How can a small protein hold on to a site that mixes polar backbone, greasy patches and charged side chains? This is the problem posed by an HK97 gp10 family phage protein from Actinorugispora endophytica, where a strand offering hydrogen bonds lies among loops and helices rich in arginine, lysine and aspartate.

Target sequence: MQEIGISLASASPDEWKKVHFQCDALVDTANVKFGVVRPGDSRDRTRPSMDVSKKMRELRNGMYSQGKGTWLTDHHIATRPGKYSIDYGTEPDFTIPPVAGSRKLDLQYFPRDDEHIPDWLRRKLQEEKNE

Starting minibinder, 77 residues: MKTKLSKEMKKELKEYAEEFAEYFKEEIFPNPKNLRIKHIFLNLEDKGSAGFRIRFYDDKDDKKPVFQLNIYFEFLD

Predicted starting complex, target first:
Amino acid sequence: MQEIGISLASASPDEWKKVHFQCDALVDTANVKFGVVRPGDSRDRTRPSMDVSKKMRELRNGMYSQGKGTWLTDHHIATRPGKYSIDYGTEPDFTIPPVAGSRKLDLQYFPRDDEHIPDWLRRKLQEEKNE
Amino acid sequence: MKTKLSKEMKKELKEYAEEFAEYFKEEIFPNPKNLRIKHIFLNLEDKGSAGFRIRFYDDKDDKKPVFQLNIYFEFLD
């Protein structure tokens, strides 16, 4: 649990107050955004640990529930002193588009019953069928 | 508000993205030697961020990546 937060914090050793990490993911796409909120210092020390994406992929796989899929967006916030929060969701930011066909493939790997398919995903799957 | 990346920052991001791509390839895929990596700088400076699009391709298929990893950083204050 804390391992991802520790990886984020190790990228900002000094004067950070808040570090955030957001992952918007499908089975074959990951959009990973990193940010550090600093107390007025412009020095850039934000270099996340390289194992963060491996840990996120393991987490996404492990959080699958039969018929309910897994999370599609994940937001980690570490705040000094010693605060850490995680927020999971089904409303990802794919402003940078995923690989073509990723949405359908994700449902093959992480099936969802119809009531657990988010509206945005339902709409995008229909758009891909109709062209 | 628009933030411009320095030449040094772009170089650091590129080096990080290249290292990350090799790490991701070796740690995530069962047959990493069969994968080719292509990367493109993502200029999202008008949204306060920048990064890289990294695509991994199987040797047998040049048209569709088997995985796409986008890594980008927000310029926060």
């Amino acid at each position: 649990m804390q391992e991802i937060g520790i990886s984020l914090a190790s990228a900002s050793p000094d004067e950070w107050k808040k570090v955030h990490f957001q992952c918007d993911a499908l089975v074959d796409t990951a959009n990973v955004k990193f940010g550090v909120v600093r107390p007025g210092d412009s020095r850039d020390r934000t270099r996340p640990s390289m194992d963060v994406s491996k840990k996120m992929r393991e987490l996404r796989n492990g959080m699958y529930s039969q018929g309910k899929g897994t999370w599609l967006t994940d937001h980690h916030i570490a705040t000094r002193p010693g605060k850490y929060s995680i927020d999971y969701g089904t409303e990802p930011d794919f402003t940078i588009p995923p690989v073509a066909g990723s949405r359908k493939l994700d449902l093959q790997y992480f099936p969802r019953d119809d009531e657990h398919i988010p509206d945005w995903l339902r709409r995008k799957l229909q758009e891909e069928k109709n062209e | 508000m628009k933030t411009k990346l320095s030449k040094e920052m772009k170089k650091e991001l590129k080096e990080y993205a290249e290292e990350f791509a090799e790490y991701f390839k070796e740690e995530i895929f069962p047959n990493p030697k069969n994968l080719r990596i292509k990367h493109i700088f993502l200029n999202l400076e008008d949204k306060g961020s920048a990064g890289f699009r990294i695509r991994f391709y199987d040797d047998k298929d040049d048209k569709k990546p088997v995985f796409q990893l986008n890594i980008y950083f927000e310029f926060l204050d």

At the outset, the binder's third strand pairs with the backbone of target residues Asp28 to Phe34, while its first helix lies against target residues Arg47 to Arg57. All structures and outcomes here are computed, and none has been checked by experiment.

Each candidate is made from, and compared with, the baseline, meaning the best design so far. Residues belong to the binder unless marked as the target's.

## Candidate 1

What do Leu42Tyr in the first strand and Gln68Trp and Ile71Ala in the third do together?

Result: They are predicted to impair binding and are dropped. Trp68 keeps the strand pairing but lacks glutamine's hydrogen bond to the backbone of target Pro97, and Ala71 cannot reach target Phe34. The binder's neighboring loop also lets go of target Val99 and Ala100.

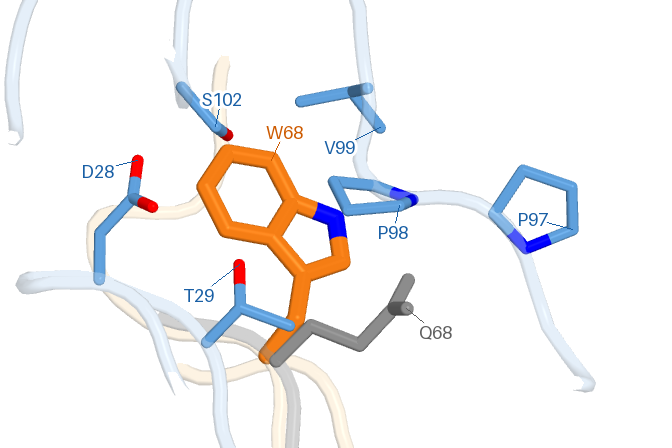
Gln68Trp near target Asp28, Pro97 and Val99, with the old side chain gray, the new one orange and target residues blue. Each close-up shows one of several predicted models, with close polar atoms joined by dashes; the description keeps to bonds found in a majority of the models.

## Candidate 2

How do the strand replacements Leu42Met and Phe67Leu fare?

Result: The pair is predicted to be harmful, so the baseline stands. Phe67 rests on target Asp28, Thr29 and Ala30, whereas leucine reaches only the aspartate. Either residue at 42 merely grazes target Ile96, making the lost ring the likelier cause.

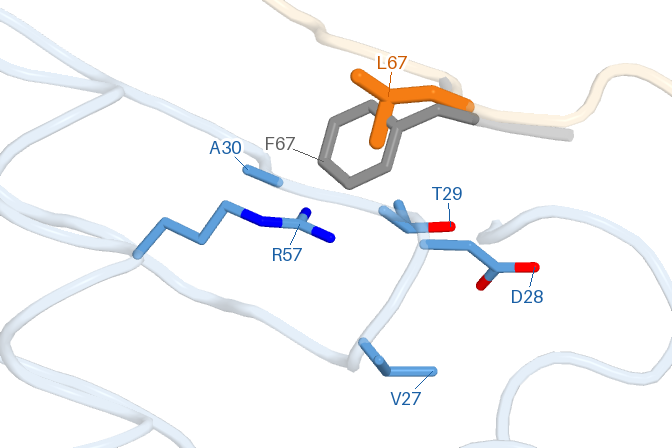
Phe67Leu beside target Asp28, Thr29 and Ala30.

## Candidate 3

What follows from Gln68His with the loop replacement Leu76Val?

Result: This combination is predicted to impair binding and is set aside. His68 loses the hydrogen bond to target Pro97, and Lys64 and Pro65 again leave target Val99. The shorter Val76 retains target Val37 but gives up target Gly35 and Val36.

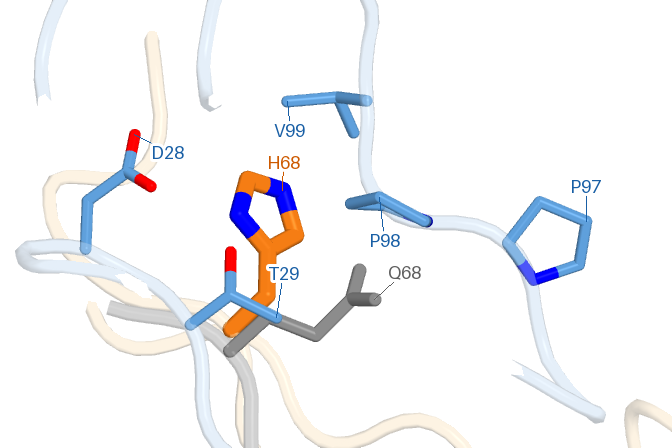
Gln68His near target Asp28, Pro97 and Val99.

## Candidate 4

Does Phe73Leu, in the third strand, make a difference?

Result: It is predicted to be harmless, with no gain to carry forward. Leucine still meets target Phe34, which may suffice, although it loses target Pro48 and Ile71 slips off target Phe34.

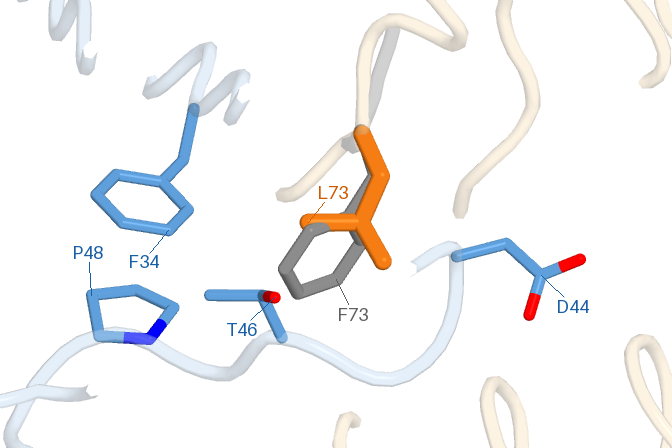
Phe73Leu beside target Phe34 and Pro48.

## Candidate 5

What happens when Arg36Asp reverses a charge in the first strand?

Result: Predicted binding is essentially unchanged, and the baseline stays. Neither side chain makes lasting contact with the target.

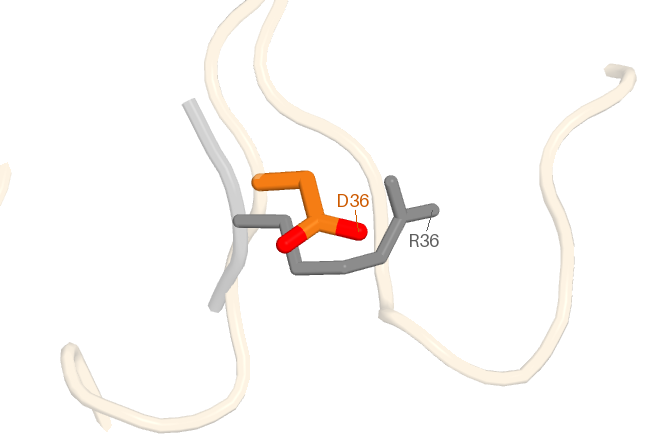
Arg36Asp, with no target residue near enough to draw.

## Candidate 6

What is the effect of Glu12His and Glu19Arg in the helix, plus Ile71Glu and Glu74Arg in the third strand?

Result: The set is predicted to be neutral and is not kept. The binder shifts, and gains appear to offset losses. His12 reaches target Arg47 and Pro48, Arg19 stays on target Met50, and Glu71 trades target Phe34 for a salt bridge with target Arg57. Arg74 forfeits the salt bridge to target Lys33.

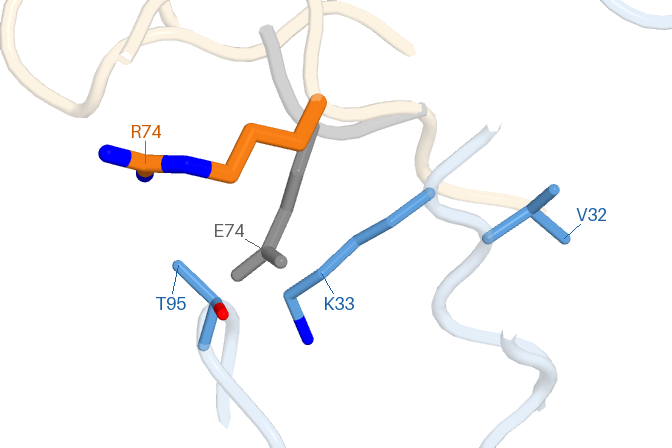
Glu74Arg near target Val32 and Lys33, with the old binder overlaid on the new pose.

## Candidate 7

How does the design respond to Ile28Phe in the helix and Tyr72Val in the third strand?

Result: These replacements are predicted to be harmless but are not adopted. Phe28 adds contact with target Ser53. Val72 loses target Ile96 yet preserves the backbone bonds to target Val32 and Phe34, which need no aromatic ring.

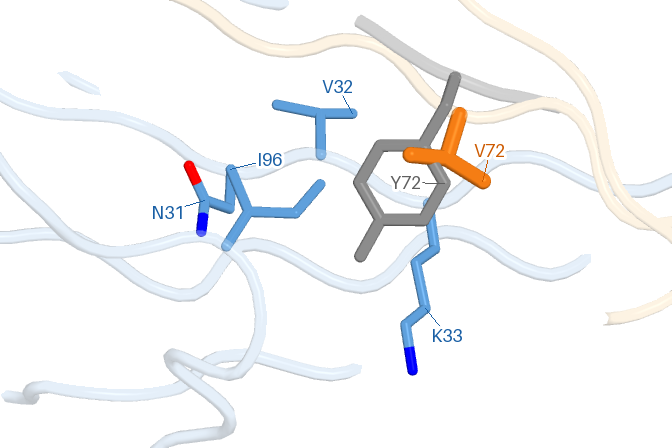
Tyr72Val beside target Val32, Lys33 and Ile96.

## Candidate 8

What comes of Met9Leu and Tyr16Ser in the helix, with Phe67Thr and Leu69His in the third strand?

Result: They are predicted to impair binding severely and are discarded. In the baseline, Tyr16 lies against target Arg47 and Met50, while Phe67 and Leu69 cover target Ala30. Smaller or more polar residues plausibly weaken both patches, but the new binder cannot be placed reliably enough to tell.

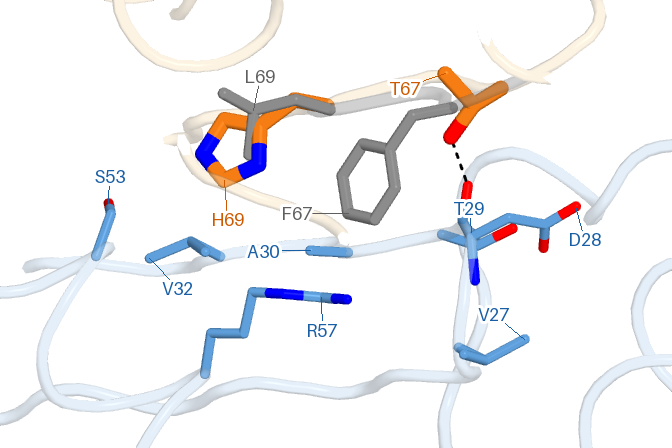
Phe67Thr and Leu69His with target Asp28, Ala30 and Ser53.

## Candidate 9

How do Tyr16Leu, Gln68Tyr, Asn70Ile and Ile71Val act in combination?

Result: This candidate is predicted to be very harmful and is dropped. Its position on the target is uncertain. It removes side chains that hydrogen-bond to target Pro48, Pro97 and Asn31, which may explain the loss, though no single replacement can be blamed.

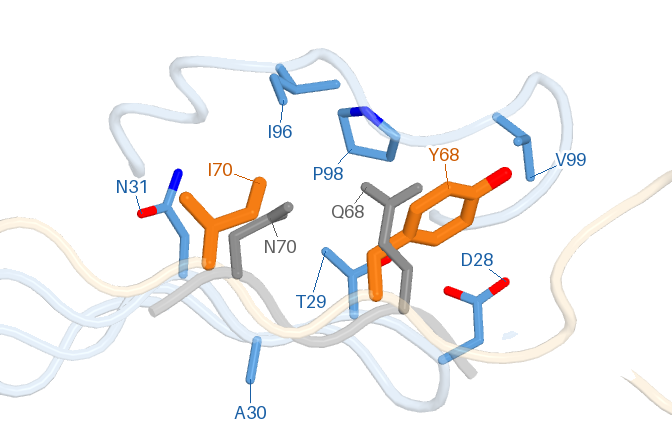
Asn70Ile and Gln68Tyr with target Asn31, Ile96 and Val99.

## Candidate 10

What does Glu74His do alone?

Result: It is predicted to be harmless, leaving the baseline in place. Histidine still touches target Lys33 and pairs with the backbone of target Phe34, so the lost salt bridge to that lysine seems dispensable.

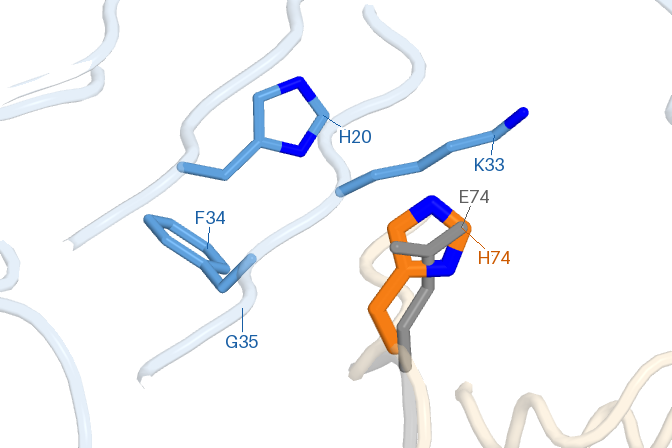
Glu74His beside target Lys33 and Phe34.

## Candidate 11

What happens when the loop replacement Lys64Arg joins Phe67Tyr and Tyr72Val?

Result: The trio is predicted to improve binding and enters the baseline. Arg64 keeps lysine's contacts with target Val99 and Ala100 and adds a salt bridge to target Asp28. Tyr67 preserves the ring's packing, while Val72 again loses target Ile96. The salt bridge is a plausible contributor, but it is not tested alone.

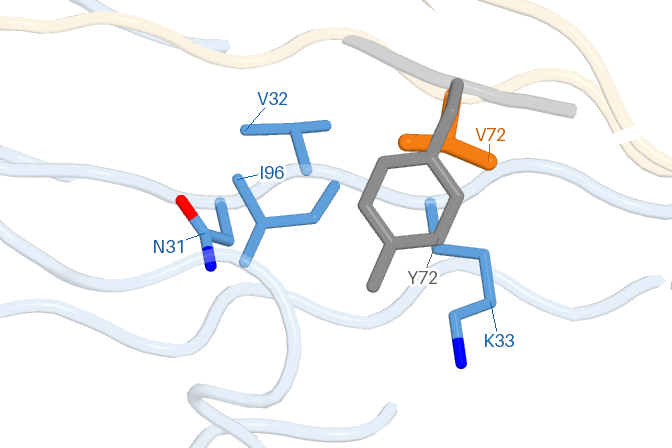
Tyr72Val near target Asn31, Lys33 and Ile96.

## Candidate 12

How does Phe20Leu in the helix affect the design?

Result: It is predicted to be helpful and is kept. Leu20 holds target Met50 but releases target Ser53, and Ile71 now rests on target Val32. The smaller side chain may let helix and strand settle together more comfortably.

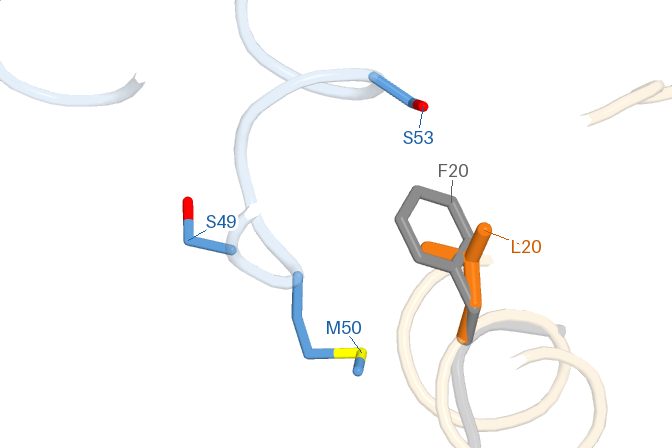
Phe20Leu beside target Met50 and Ser53.

## Candidate 13

What do Tyr23Leu in the helix and Gln68Asn and Ile71Ala in the third strand bring?

Result: They are predicted to impair binding sharply, and none is kept. Leu23 loses target Asp51 and Lys54, and Ala71 only brushes target Val32. Asn68, one carbon shorter than glutamine, misses target Pro97 and Val99. Arg64 also loses its salt bridge.

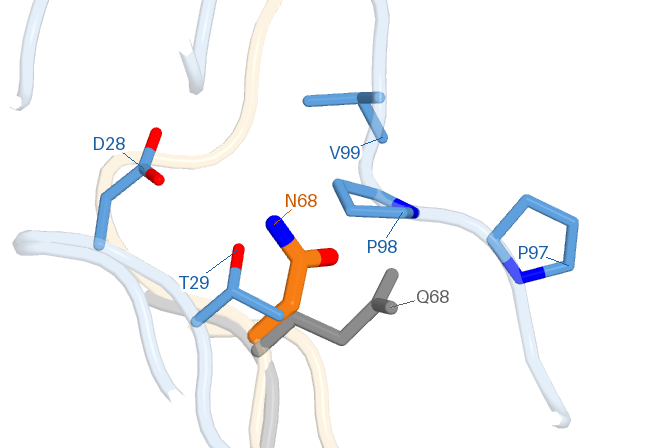
Gln68Asn near target Asp28, Pro97 and Val99.

## Candidate 14

What is the outcome of Glu12Phe in the helix with Ile40Lys in the first strand?

Result: Together they are predicted to improve binding, and both carry forward. Glu12 has no stable partner in the old baseline, whereas Phe12 lies against target Arg45 and Arg47, whose flat, charged groups can suit an aromatic ring. Neither residue at 40 engages the target.

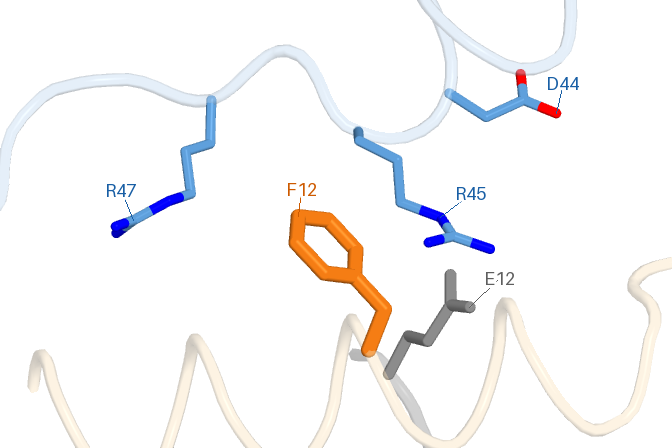
Glu12Phe beside target Arg45 and Arg47.

## Candidate 15

Do Ser6Thr, Ile28Phe and Asn70Ser alter the picture?

Result: Binding is predicted to stay about level, so the baseline holds. Ser70 keeps the strand pairing and a hydrogen bond to target Asn31. Phe28 exchanges target Arg57 for target Ser53, and loop position 6 remains out of contact.

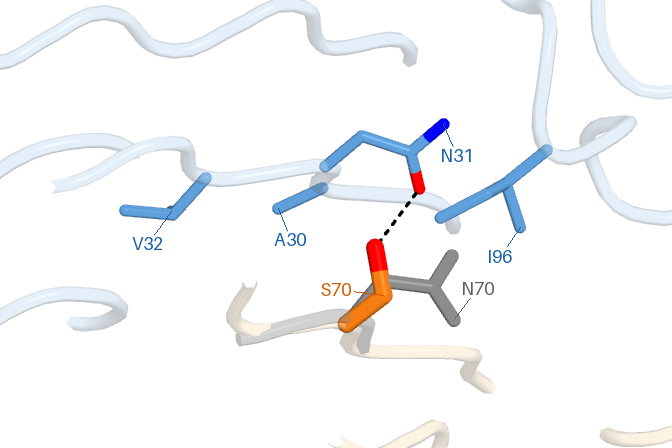
Asn70Ser near target Ala30, Asn31 and Val32.

## Candidate 16

What do Phe12Tyr and Tyr23Leu do in the helix?

Result: They are predicted to be harmful and are left behind. Tyr12 touches the same target arginines as phenylalanine, but Leu23 keeps only target Met50, losing target Asp51 and Lys54. That suggests the longer reach of Tyr23 matters.

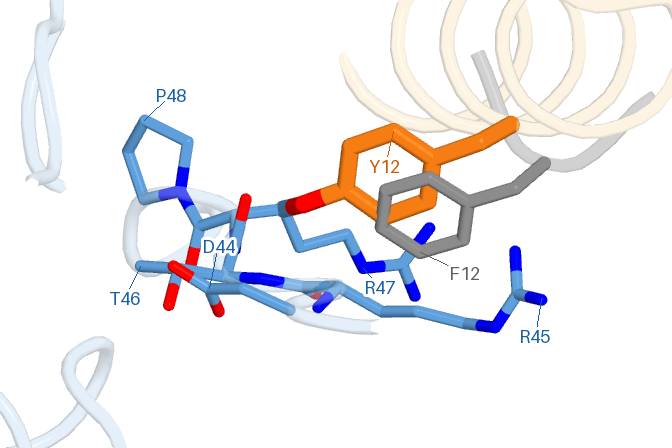
Phe12Tyr beside target Arg45 and Arg47.

## Candidate 17

How does Glu27Asn in the helix fare alongside the loop replacements Arg64Tyr, Pro65Lys and Phe75Asp?

Result: The set is predicted to impair binding greatly and is rejected. Asn27 loses the salt bridge to target Lys54, perhaps the main cost. Positions 64 and 75 lose contacts that are only glancing in this baseline, and Lys65 still meets target Val99, so the contacts may not explain the whole drop.

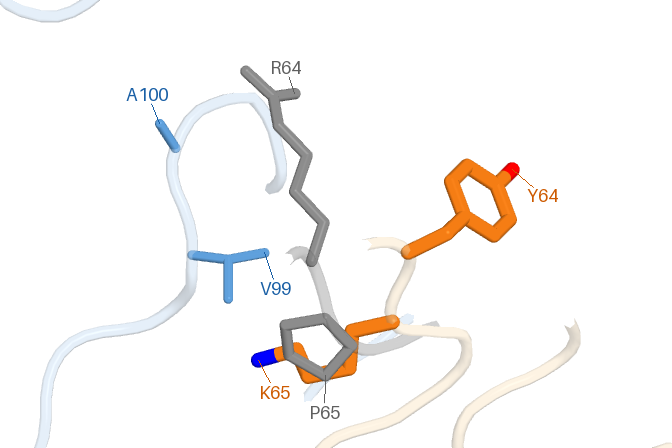
Arg64Tyr and Pro65Lys near target Val99 and Ala100.

## Candidate 18

What follows from Phe12Glu, Ile28Val, Asn70Ser and, in the second strand, Ala50Leu?

Result: This combination is predicted to improve binding and becomes the baseline. The restored Glu12 now forms salt bridges with target Arg45 and Arg47. Val28 retains target Lys54 and Arg57, while Ser70 keeps the strand pairing but loses the hydrogen bond to target Asn31. Leu50 has no lasting target contact, yet might adjust the fold, since Leu13 now meets target Arg47 and Leu42 meets target Ile96. The credit cannot be divided among the replacements.

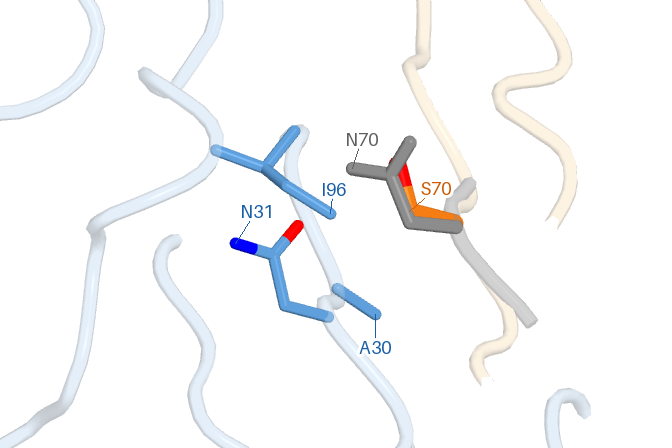
Asn70Ser near target Ala30, Asn31 and Ile96.

## What the predictions favor

Candidate 18 is the best design overall and is predicted to bind far better than the start, with a confidently modelled interface. It carries Phe20Leu, Ile28Val, Ile40Lys, Ala50Leu, Lys64Arg, Phe67Tyr, Asn70Ser and Tyr72Val.

Final sequence: MKTKLSKEMKKELKEYAEELAEYFKEEVFPNPKNLRIKHKFLNLEDKGSLGFRIRFYDDKDDKRPVYQLSIVFEFLD

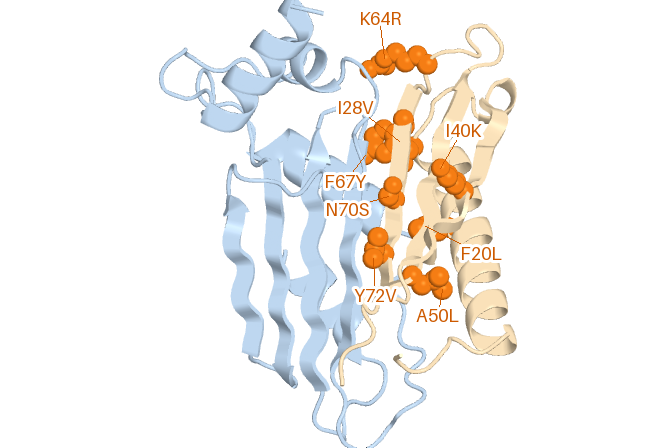
The final complex, with the target pale blue, the binder pale orange and side chains that differ from the start as orange spheres.

The predictions favor a binder strand that pairs with the target's backbone through positions 68, 70, 72 and 74. Glutamine appears best at 68, where it reaches the backbone of target Pro97, while the others tolerate more variety. An aromatic ring at 67 and arginine at 64 suit the area around target Asp28.

Along the helix, they favor tyrosines at 16 and 23 and leucine at 20 around target Met50, with glutamate at 27 facing target Lys54. Position 12 can meet the target's arginines with a ring or an acid, apparently depending on its surroundings.

The changes to avoid are replacing Gln68, shrinking the rings at 16, 23 or 67, cutting Ile71 to alanine and removing the charge at 27. Each of these cautions is inferred from combined replacements, as only Phe20Leu shows a predicted gain or loss on its own.